Nanobody substitutions against a TNase-like protein from Nostocales

A glutamate, the last of three in a row, sits in an acidic loop of this TNase-like domain-containing protein from Nostocales. Beside it lie a phenylalanine on a strand and a helical surface bearing two valines, giving a nanobody (VHH) both charged and oily ground to cover. The complexes described here are models, and every binding outcome is a prediction drawn from them rather than a measurement.

Target sequence: MPLSEDWTVASVADGDTITVKRDGETKKIRFCGIDAVEKQQKLGPQAKTYLQSLIDKGDGTVMVIPIEQDKYGRTVAEVFVKPRPGTPGYRSEEEIFLNGDMVRAGFARHYTRYSNNCPNKVVIEQSEQMAIASKAGVWNDPNAVPPWEFRKQKR

Starting nanobody: QVQLVETGGGLVQAGGSLRLSCATSGFDIRLYRVGWYRQAPGKERELVASIYLSGRINYADSVKGRFTISRDNAKNTISLEMNSLKPDDTAVYYCNIRHPYKPGLNNWGQGTQVTVSS

Co-folded model of the target and the binder:
Amino acid sequence: MPLSEDWTVASVADGDTITVKRDGETKKIRFCGIDAVEKQQKLGPQAKTYLQSLIDKGDGTVMVIPIEQDKYGRTVAEVFVKPRPGTPGYRSEEEIFLNGDMVRAGFARHYTRYSNNCPNKVVIEQSEQMAIASKAGVWNDPNAVPPWEFRKQKR
Amino acid sequence: QVQLVETGGGLVQAGGSLRLSCATSGFDIRLYRVGWYRQAPGKERELVASIYLSGRINYADSVKGRFTISRDNAKNTISLEMNSLKPDDTAVYYCNIRHPYKPGLNNWGQGTQVTVSS
Repeated sequence: MPLSEDWTVASVADGDTITVKRDGETKKIRFCGIDAVEKQQKLGPQAKTYLQSLIDKGDGTVMVIPIEQDKYGRTVAEVFVKPRPGTPGYRSEEEIFLNGDMVRAGFARHYTRYSNNCPNKVVIEQSEQMAIASKAGVWNDPNAVPPWEFRKQKR
Repeated sequence: QVQLVETGGGLVQAGGSLRLSCATSGFDIRLYRVGWYRQAPGKERELVASIYLSGRINYADSVKGRFTISRDNAKNTISLEMNSLKPDDTAVYYCNIRHPYKPGLNNWGQGTQVTVSS
């Protein structure tokens, strides 16, 4: 089981990429096993705002469980937030799995090509089925294009 | 048919050890936060230990260093190894699973009695 690491979020780039800092060290984090809508896609701004709202529930502190480095120097990771005590809808001692929750909310898709090494791949899969069933986010738009297809069309 | 069945309770002298086991069926425990709670006579049910999806383990202050929670996904079991037991550890112990997105959705076992005599 990977060791957990607590970091402060310095910035949110989009729905699956953040920059974190701790004791003068900075890391760029790519969320394992998911692919969020691109900034230029219909729900891009909302995906970024939603991720920021999850991070805010823990006062900007996230737990980063690193999996690997990608070829761009980003740390591929599972990311969690511990909500502040008293946060509406959450009991004390809970954790929010950001990778899965971005998918459940319909702002990201399970990226099956790249999820093999994610410890909680099964949760990511269930999250997508929940998003589809509830028509969350992109699943409420019959014309929505997956981010990896969107990137191919922009080429 | 979600089921959780606790075993391993009993009577033990102070300073002794017990190992509790929770057999689970009807669901994939990898999808859930898992834990052990206890309830002593006249008191509220309290958290003893939990394992989160992150792999983080949380222990109540009163049991840190004495109790160890573990899970075996292949056997669908959750365990609690209890050492250096004290009379204050006397309680009914319950295993618990919790859904990651529906915080009010919980499943509990029937409980197993642990009694620590002086």

Residues are numbered sequentially along each chain, not by an antibody scheme. Each step alters the reference, the best design so far, and is compared with it. Substitutions always belong to the binder.

Step 1. Y52F removes the hydroxyl from a CDR2 tyrosine that hydrogen-bonds to the target's E93 backbone and packs against E93 and E95. All told, the variant is predicted to bind about as strongly, so the reference stays. F52 lies against target E93, E94 and E95, suggesting that ring packing makes the hydrogen bond dispensable.

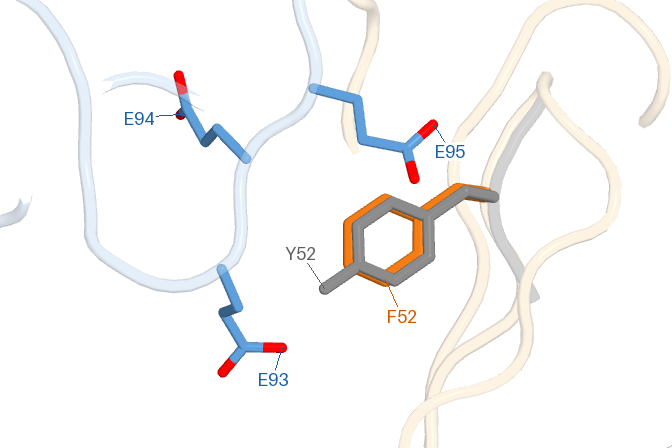
Y52F beside target E93, E94 and E95, with the old side chain gray, the new one orange and target residues blue. Here and below, any dashes link polar atoms that lie close in one sampled model; only those that persist from model to model count as bonds in the text.

Step 2. R30S shortens a CDR1 arginine resting on target V122, while H99D replaces a CDR3 histidine that grazes target Q126 and M130. Introduced together, they are a predicted setback and are dropped. S30 only brushes the target's valines and D99 finds no stable partner. Lost packing or the more negative charge could be responsible.

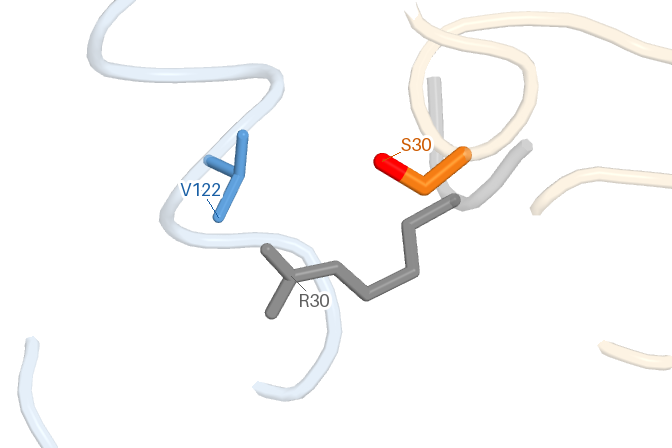
R30S with target V122.

Step 3. Y52T removes the ring lying on the acidic loop, and S54P replaces a CDR2 serine that touches target F80 and hydrogen-bonds to E95. Here's the takeaway: predicted binding deteriorates sharply, and neither is kept. No reliable pose emerges. Threonine offers less surface and proline cannot donate a hydrogen bond, but their effects cannot be separated.

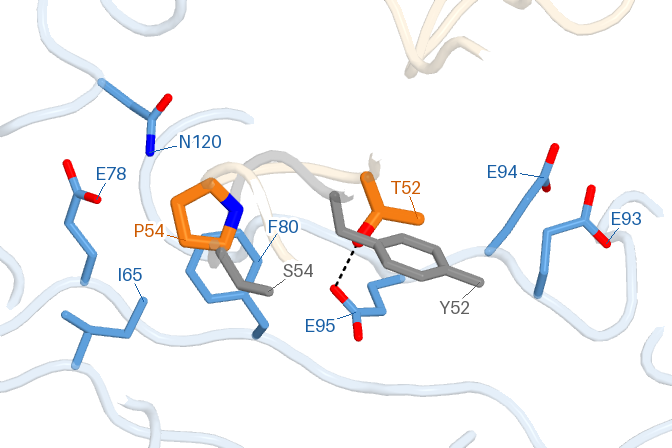
S54P and Y52T near target F80, E93, E94 and E95.

Step 4. N106E puts a negative charge on a CDR3 position with no lasting target contact. With this substitution, the complex is expected to form more readily, and the variant becomes the reference. E106 makes a salt bridge with target R91. That arginine also lies close to the binder's R98, so the acid may ease their repulsion as well.

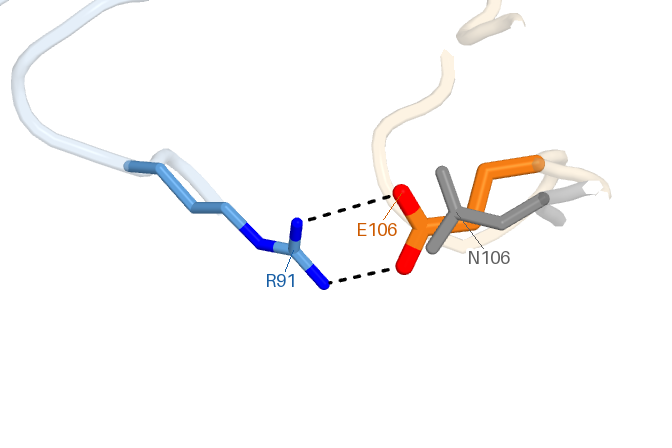
N106E with target R91.

Step 5. R30P replaces the arginine on target V122, P100N a CDR3 proline skimming target E95 to F97, and Y101L a CDR3 tyrosine that packs on target F97, G100, D101 and R104 and hydrogen-bonds to S127. All told, the variant is predicted to bind more weakly and is set aside. L101 moves to target V123, Q126, S127 and M130, while P30 and N100 touch little or nothing. Moving prolines in and out of loops may also disturb their shape.

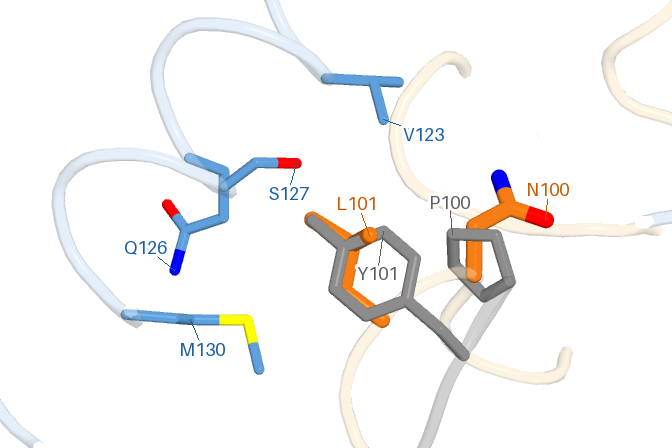
Y101L and P100N near target V123, Q126, S127 and M130, with the old binder overlaid on the new pose.

Step 6. R30M changes the V122 contact again, L53S shrinks a CDR2 leucine nestled among target F80, F97 and V123, and P103T replaces a CDR3 proline against target G89 and Y90. Together they are a major predicted setback and are discarded. The model cannot place the binder with confidence. Stripping leucine from a hydrophobic patch is a plausible cause, though untested alone.

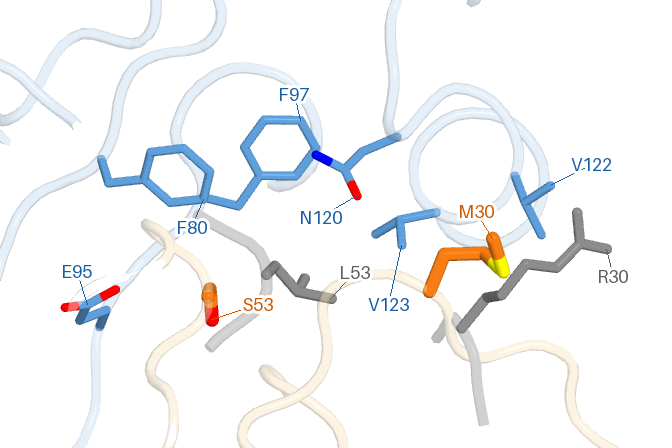
L53S and R30M near target F80, F97, V122 and V123.

Step 7. Y52F returns, now alongside E106, again removing the hydrogen bond to the target's E93 backbone. The takeaway is that predicted binding holds steady, and the reference is unchanged. F52 preserves the packing along the glutamates, and binder N58 gains a hydrogen bond to target E93. The hydroxyl again looks optional.

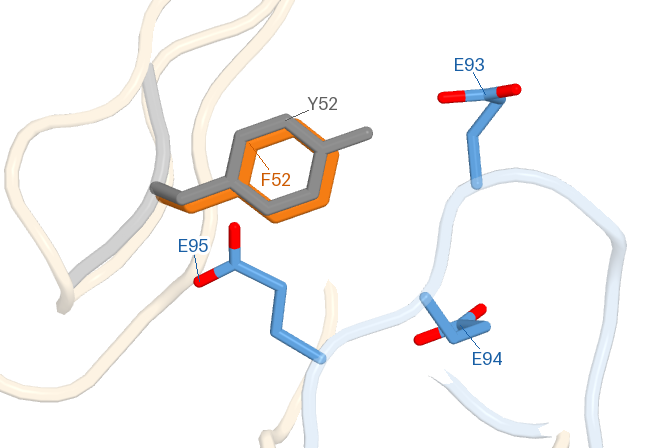
Y52F against target E93, E94 and E95.

Step 8. Y52F is paired with Y101I, which removes the ring near target F97 and R104 and its hydrogen bond to S127. With both, the complex is predicted to form more readily, and this becomes the reference. I101 packs on target G100, R104, V123 and M130, while binder R30 slips off V122. Since Y52F alone is neutral, the gain probably involves isoleucine's fit between the helices.

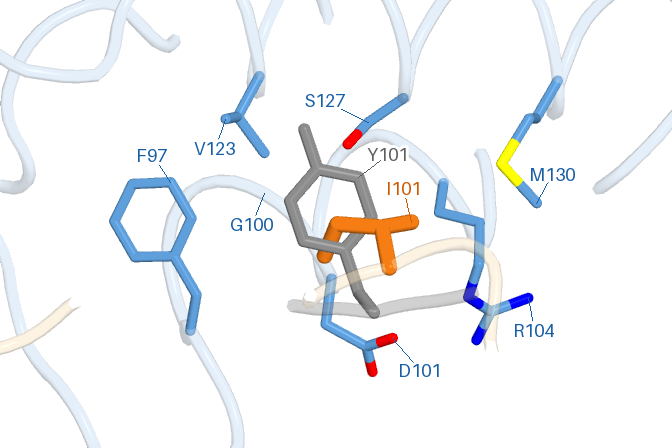
Y101I among target G100, R104, V123 and M130, with the old binder overlaid on the new pose.

Step 9. S54F puts a large ring in place of the serine touching target F80 and E95. All told, the variant is predicted to bind far more weakly and is rejected. F54 lies against target P2 and P119 instead, without the hydrogen bond, and binder L31 loses target V123. This isolated change suggests that the spot suits a small hydrogen-bond donor.

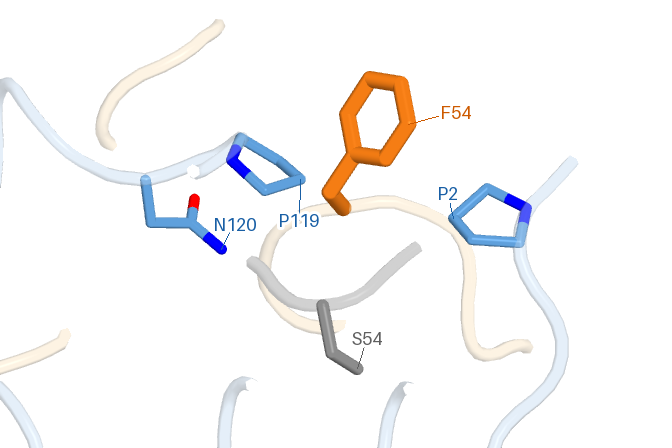
S54F near target P2 and P119, with the old binder overlaid on the new pose.

Step 10. R30L replaces an arginine now only grazing target N120, and I101N makes the isoleucine between the helices polar. In this binder, the pair is a large predicted setback and is not retained. L30 scarcely reaches the valines, while N101 hydrogen-bonds to the target's F97 backbone and touches D101. Hydrophobic packing is lost, but the blame cannot be assigned to either substitution.

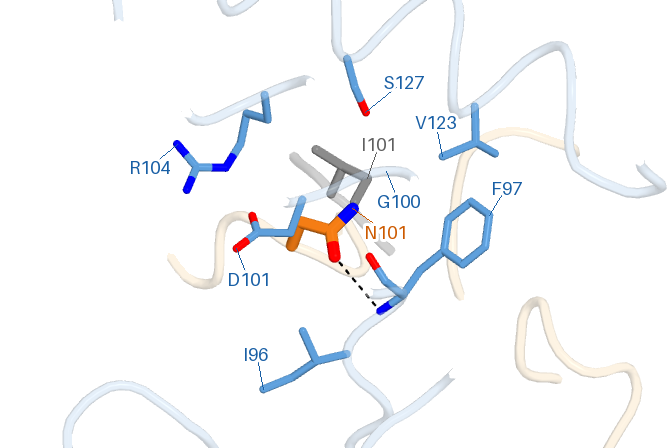
I101N near target F97, G100, D101 and R104.

Step 11. S54F again removes the hydrogen bond to target E95, this time with P103R, at a proline whose backbone bonds to target R91. Here's the takeaway: modelled binding deteriorates greatly, so the reference stands. F54 packs broadly, including on target M63, I65 and F80, and R103 reaches G89 and Y90. These contacts apparently fail to make up for the serine.

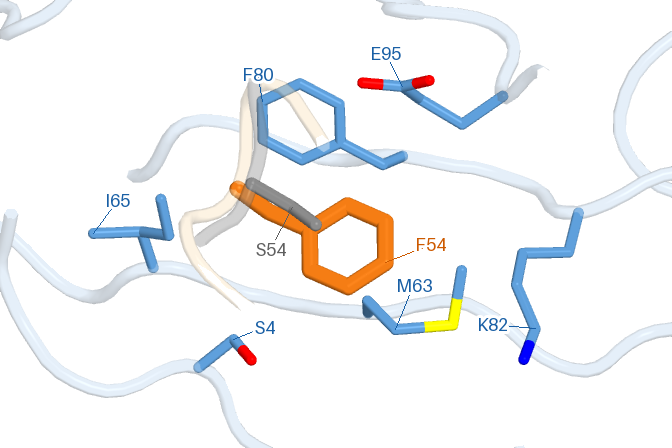
S54F among target M63, I65, F80 and E95.

Step 12. L31I reshapes a CDR1 leucine on target V122 and V123. In CDR2, G55Y enlarges a nearly contact-free glycine, and R56Y replaces an arginine engaging target S4, D6 and M63. With these substitutions, the complex is expected to form much less readily, and none is kept. I31 holds the valines and both tyrosines reach target F80, but the pose shifts and binder F52 leaves E93 and E94. Added bulk and the lost salt bridge to D6 may both contribute.

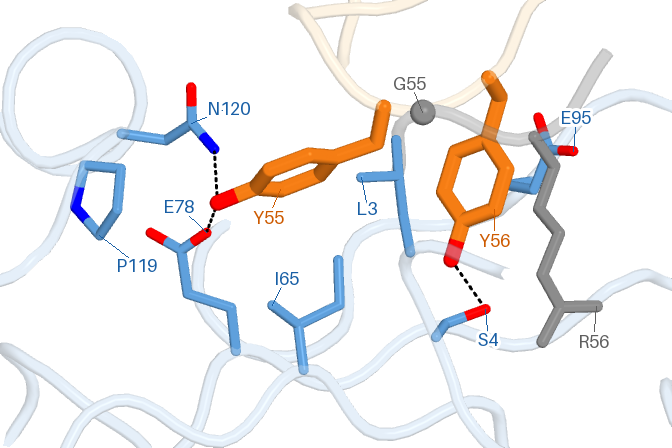
R56Y and G55Y near target S4, I65, E78, E95 and N120.

Step 13. L53F enlarges the leucine on target F80, F97 and N120, N58L removes a CDR2 hydrogen bond to target E93, and R98G deletes a CDR3 side chain that touches target R91 and pairs with E94. All told, predicted binding is far weaker, and the variant is abandoned. F53 keeps the hydrophobic patch, but L58 hardly touches the target and G98 loses contact. Weakened polar attachment to the acidic loop is a likely explanation.

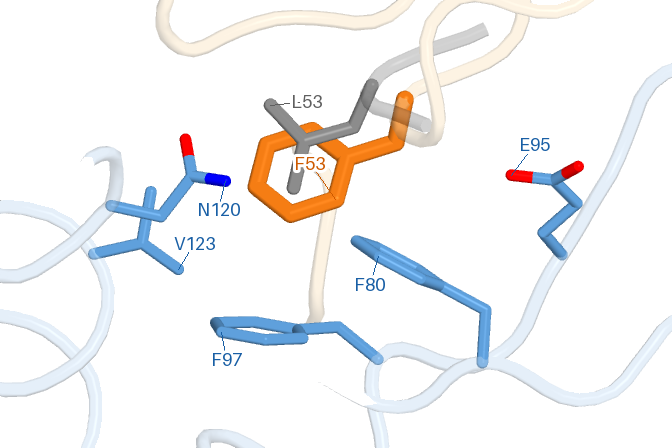
L53F among target F80, F97, N120 and V123.

Step 14. N58Y replaces the asparagine bonded to target E93. Introduced alone, it is predicted to be neutral and is not adopted. Y58 packs against the same glutamate, apparently an even trade for the hydrogen bond.

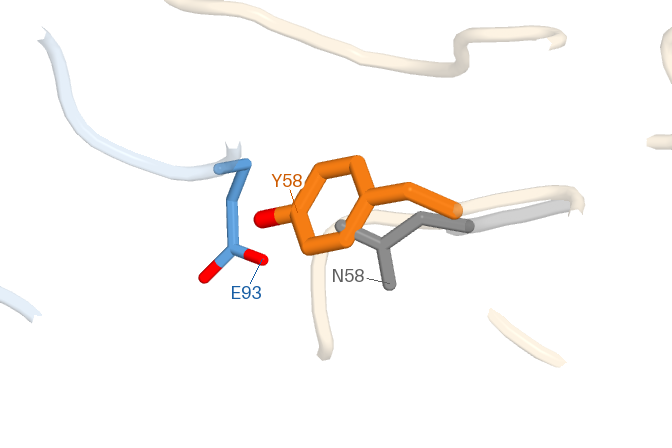
N58Y with target E93.

Step 15. S54R replaces the serine at target E95, I101L reshapes the isoleucine between the helices, and K102L removes the charge from a CDR3 lysine on target M130. The takeaway is that computed binding deteriorates severely, and the reference remains. R54 forms a salt bridge with E95 and L102 stays on M130, but L101 leaves target V123 and M130 and the pose shifts. Crowding at position 54 would fit the earlier results, though it is not isolated here.

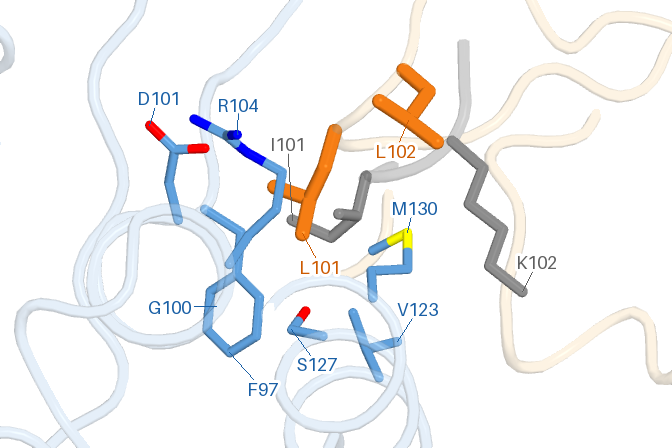
I101L and K102L near target G100, D101, R104 and M130.

Step 16. N58Y again alters the contact with target E93, joined by I101N between the helices and K102I at the lysine on target M130. With all three, the complex is predicted to form more readily, and the variant becomes the reference. The pose shifts: Y58 packs on E93, N101 bonds to the target's F97 backbone, and I102 covers target R104 and M130. I102 may supply the packing that N101 gives up, which would explain the contrast with step 10, but no variant isolates it.

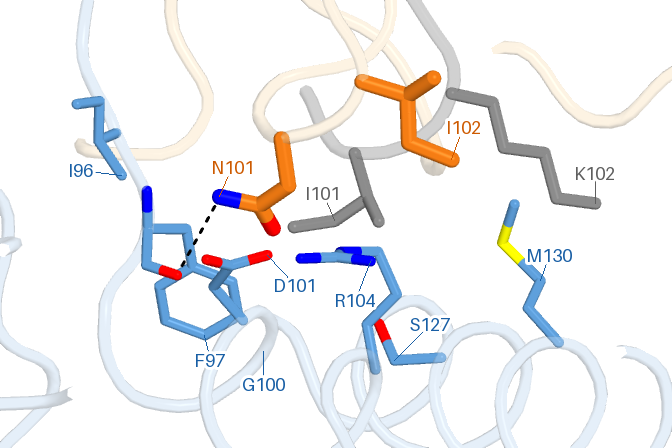
I101N and K102I near target F97, D101, R104 and M130.

This last design is the best overall. It carries Y52F, N58Y, Y101N, K102I and N106E, has a confidently modelled interface, and is predicted to bind far better than the starting nanobody.

Final nanobody: QVQLVETGGGLVQAGGSLRLSCATSGFDIRLYRVGWYRQAPGKERELVASIFLSGRIYYADSVKGRFTISRDNAKNTISLEMNSLKPDDTAVYYCNIRHPNIPGLENWGQGTQVTVSS

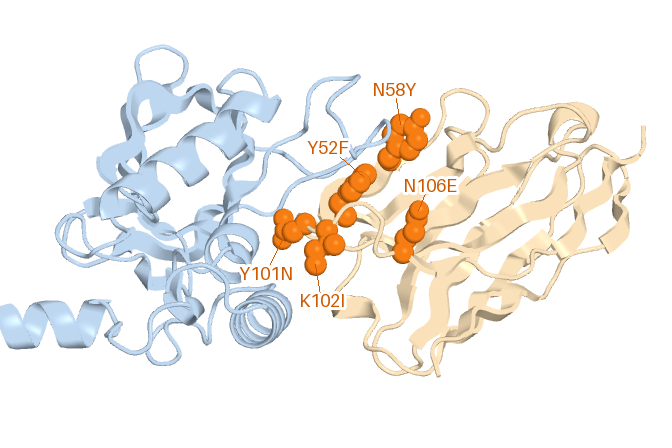
The final complex, with the target pale blue, the binder pale orange and side chains that differ from the start as orange spheres.

The predictions favor a binder that meets the target's glutamate loop with an aromatic ring at 52, a small serine at 54, and arginines at 56 and 98, while position 58 accepts asparagine or tyrosine. An acid at 106, facing target R91, is the clearest single gain. Leucines at 31 and 53 cover the target's valines and F80, and a branched hydrophobic residue at 101 or 102 appears to suit R104 and M130.

The predictions argue most clearly against bulk at 54, even when it adds contacts. They also discourage making 53 polar, crowding 55 and 56, and removing the arginines at 30, 56 or 98, although that evidence comes only from combined substitutions.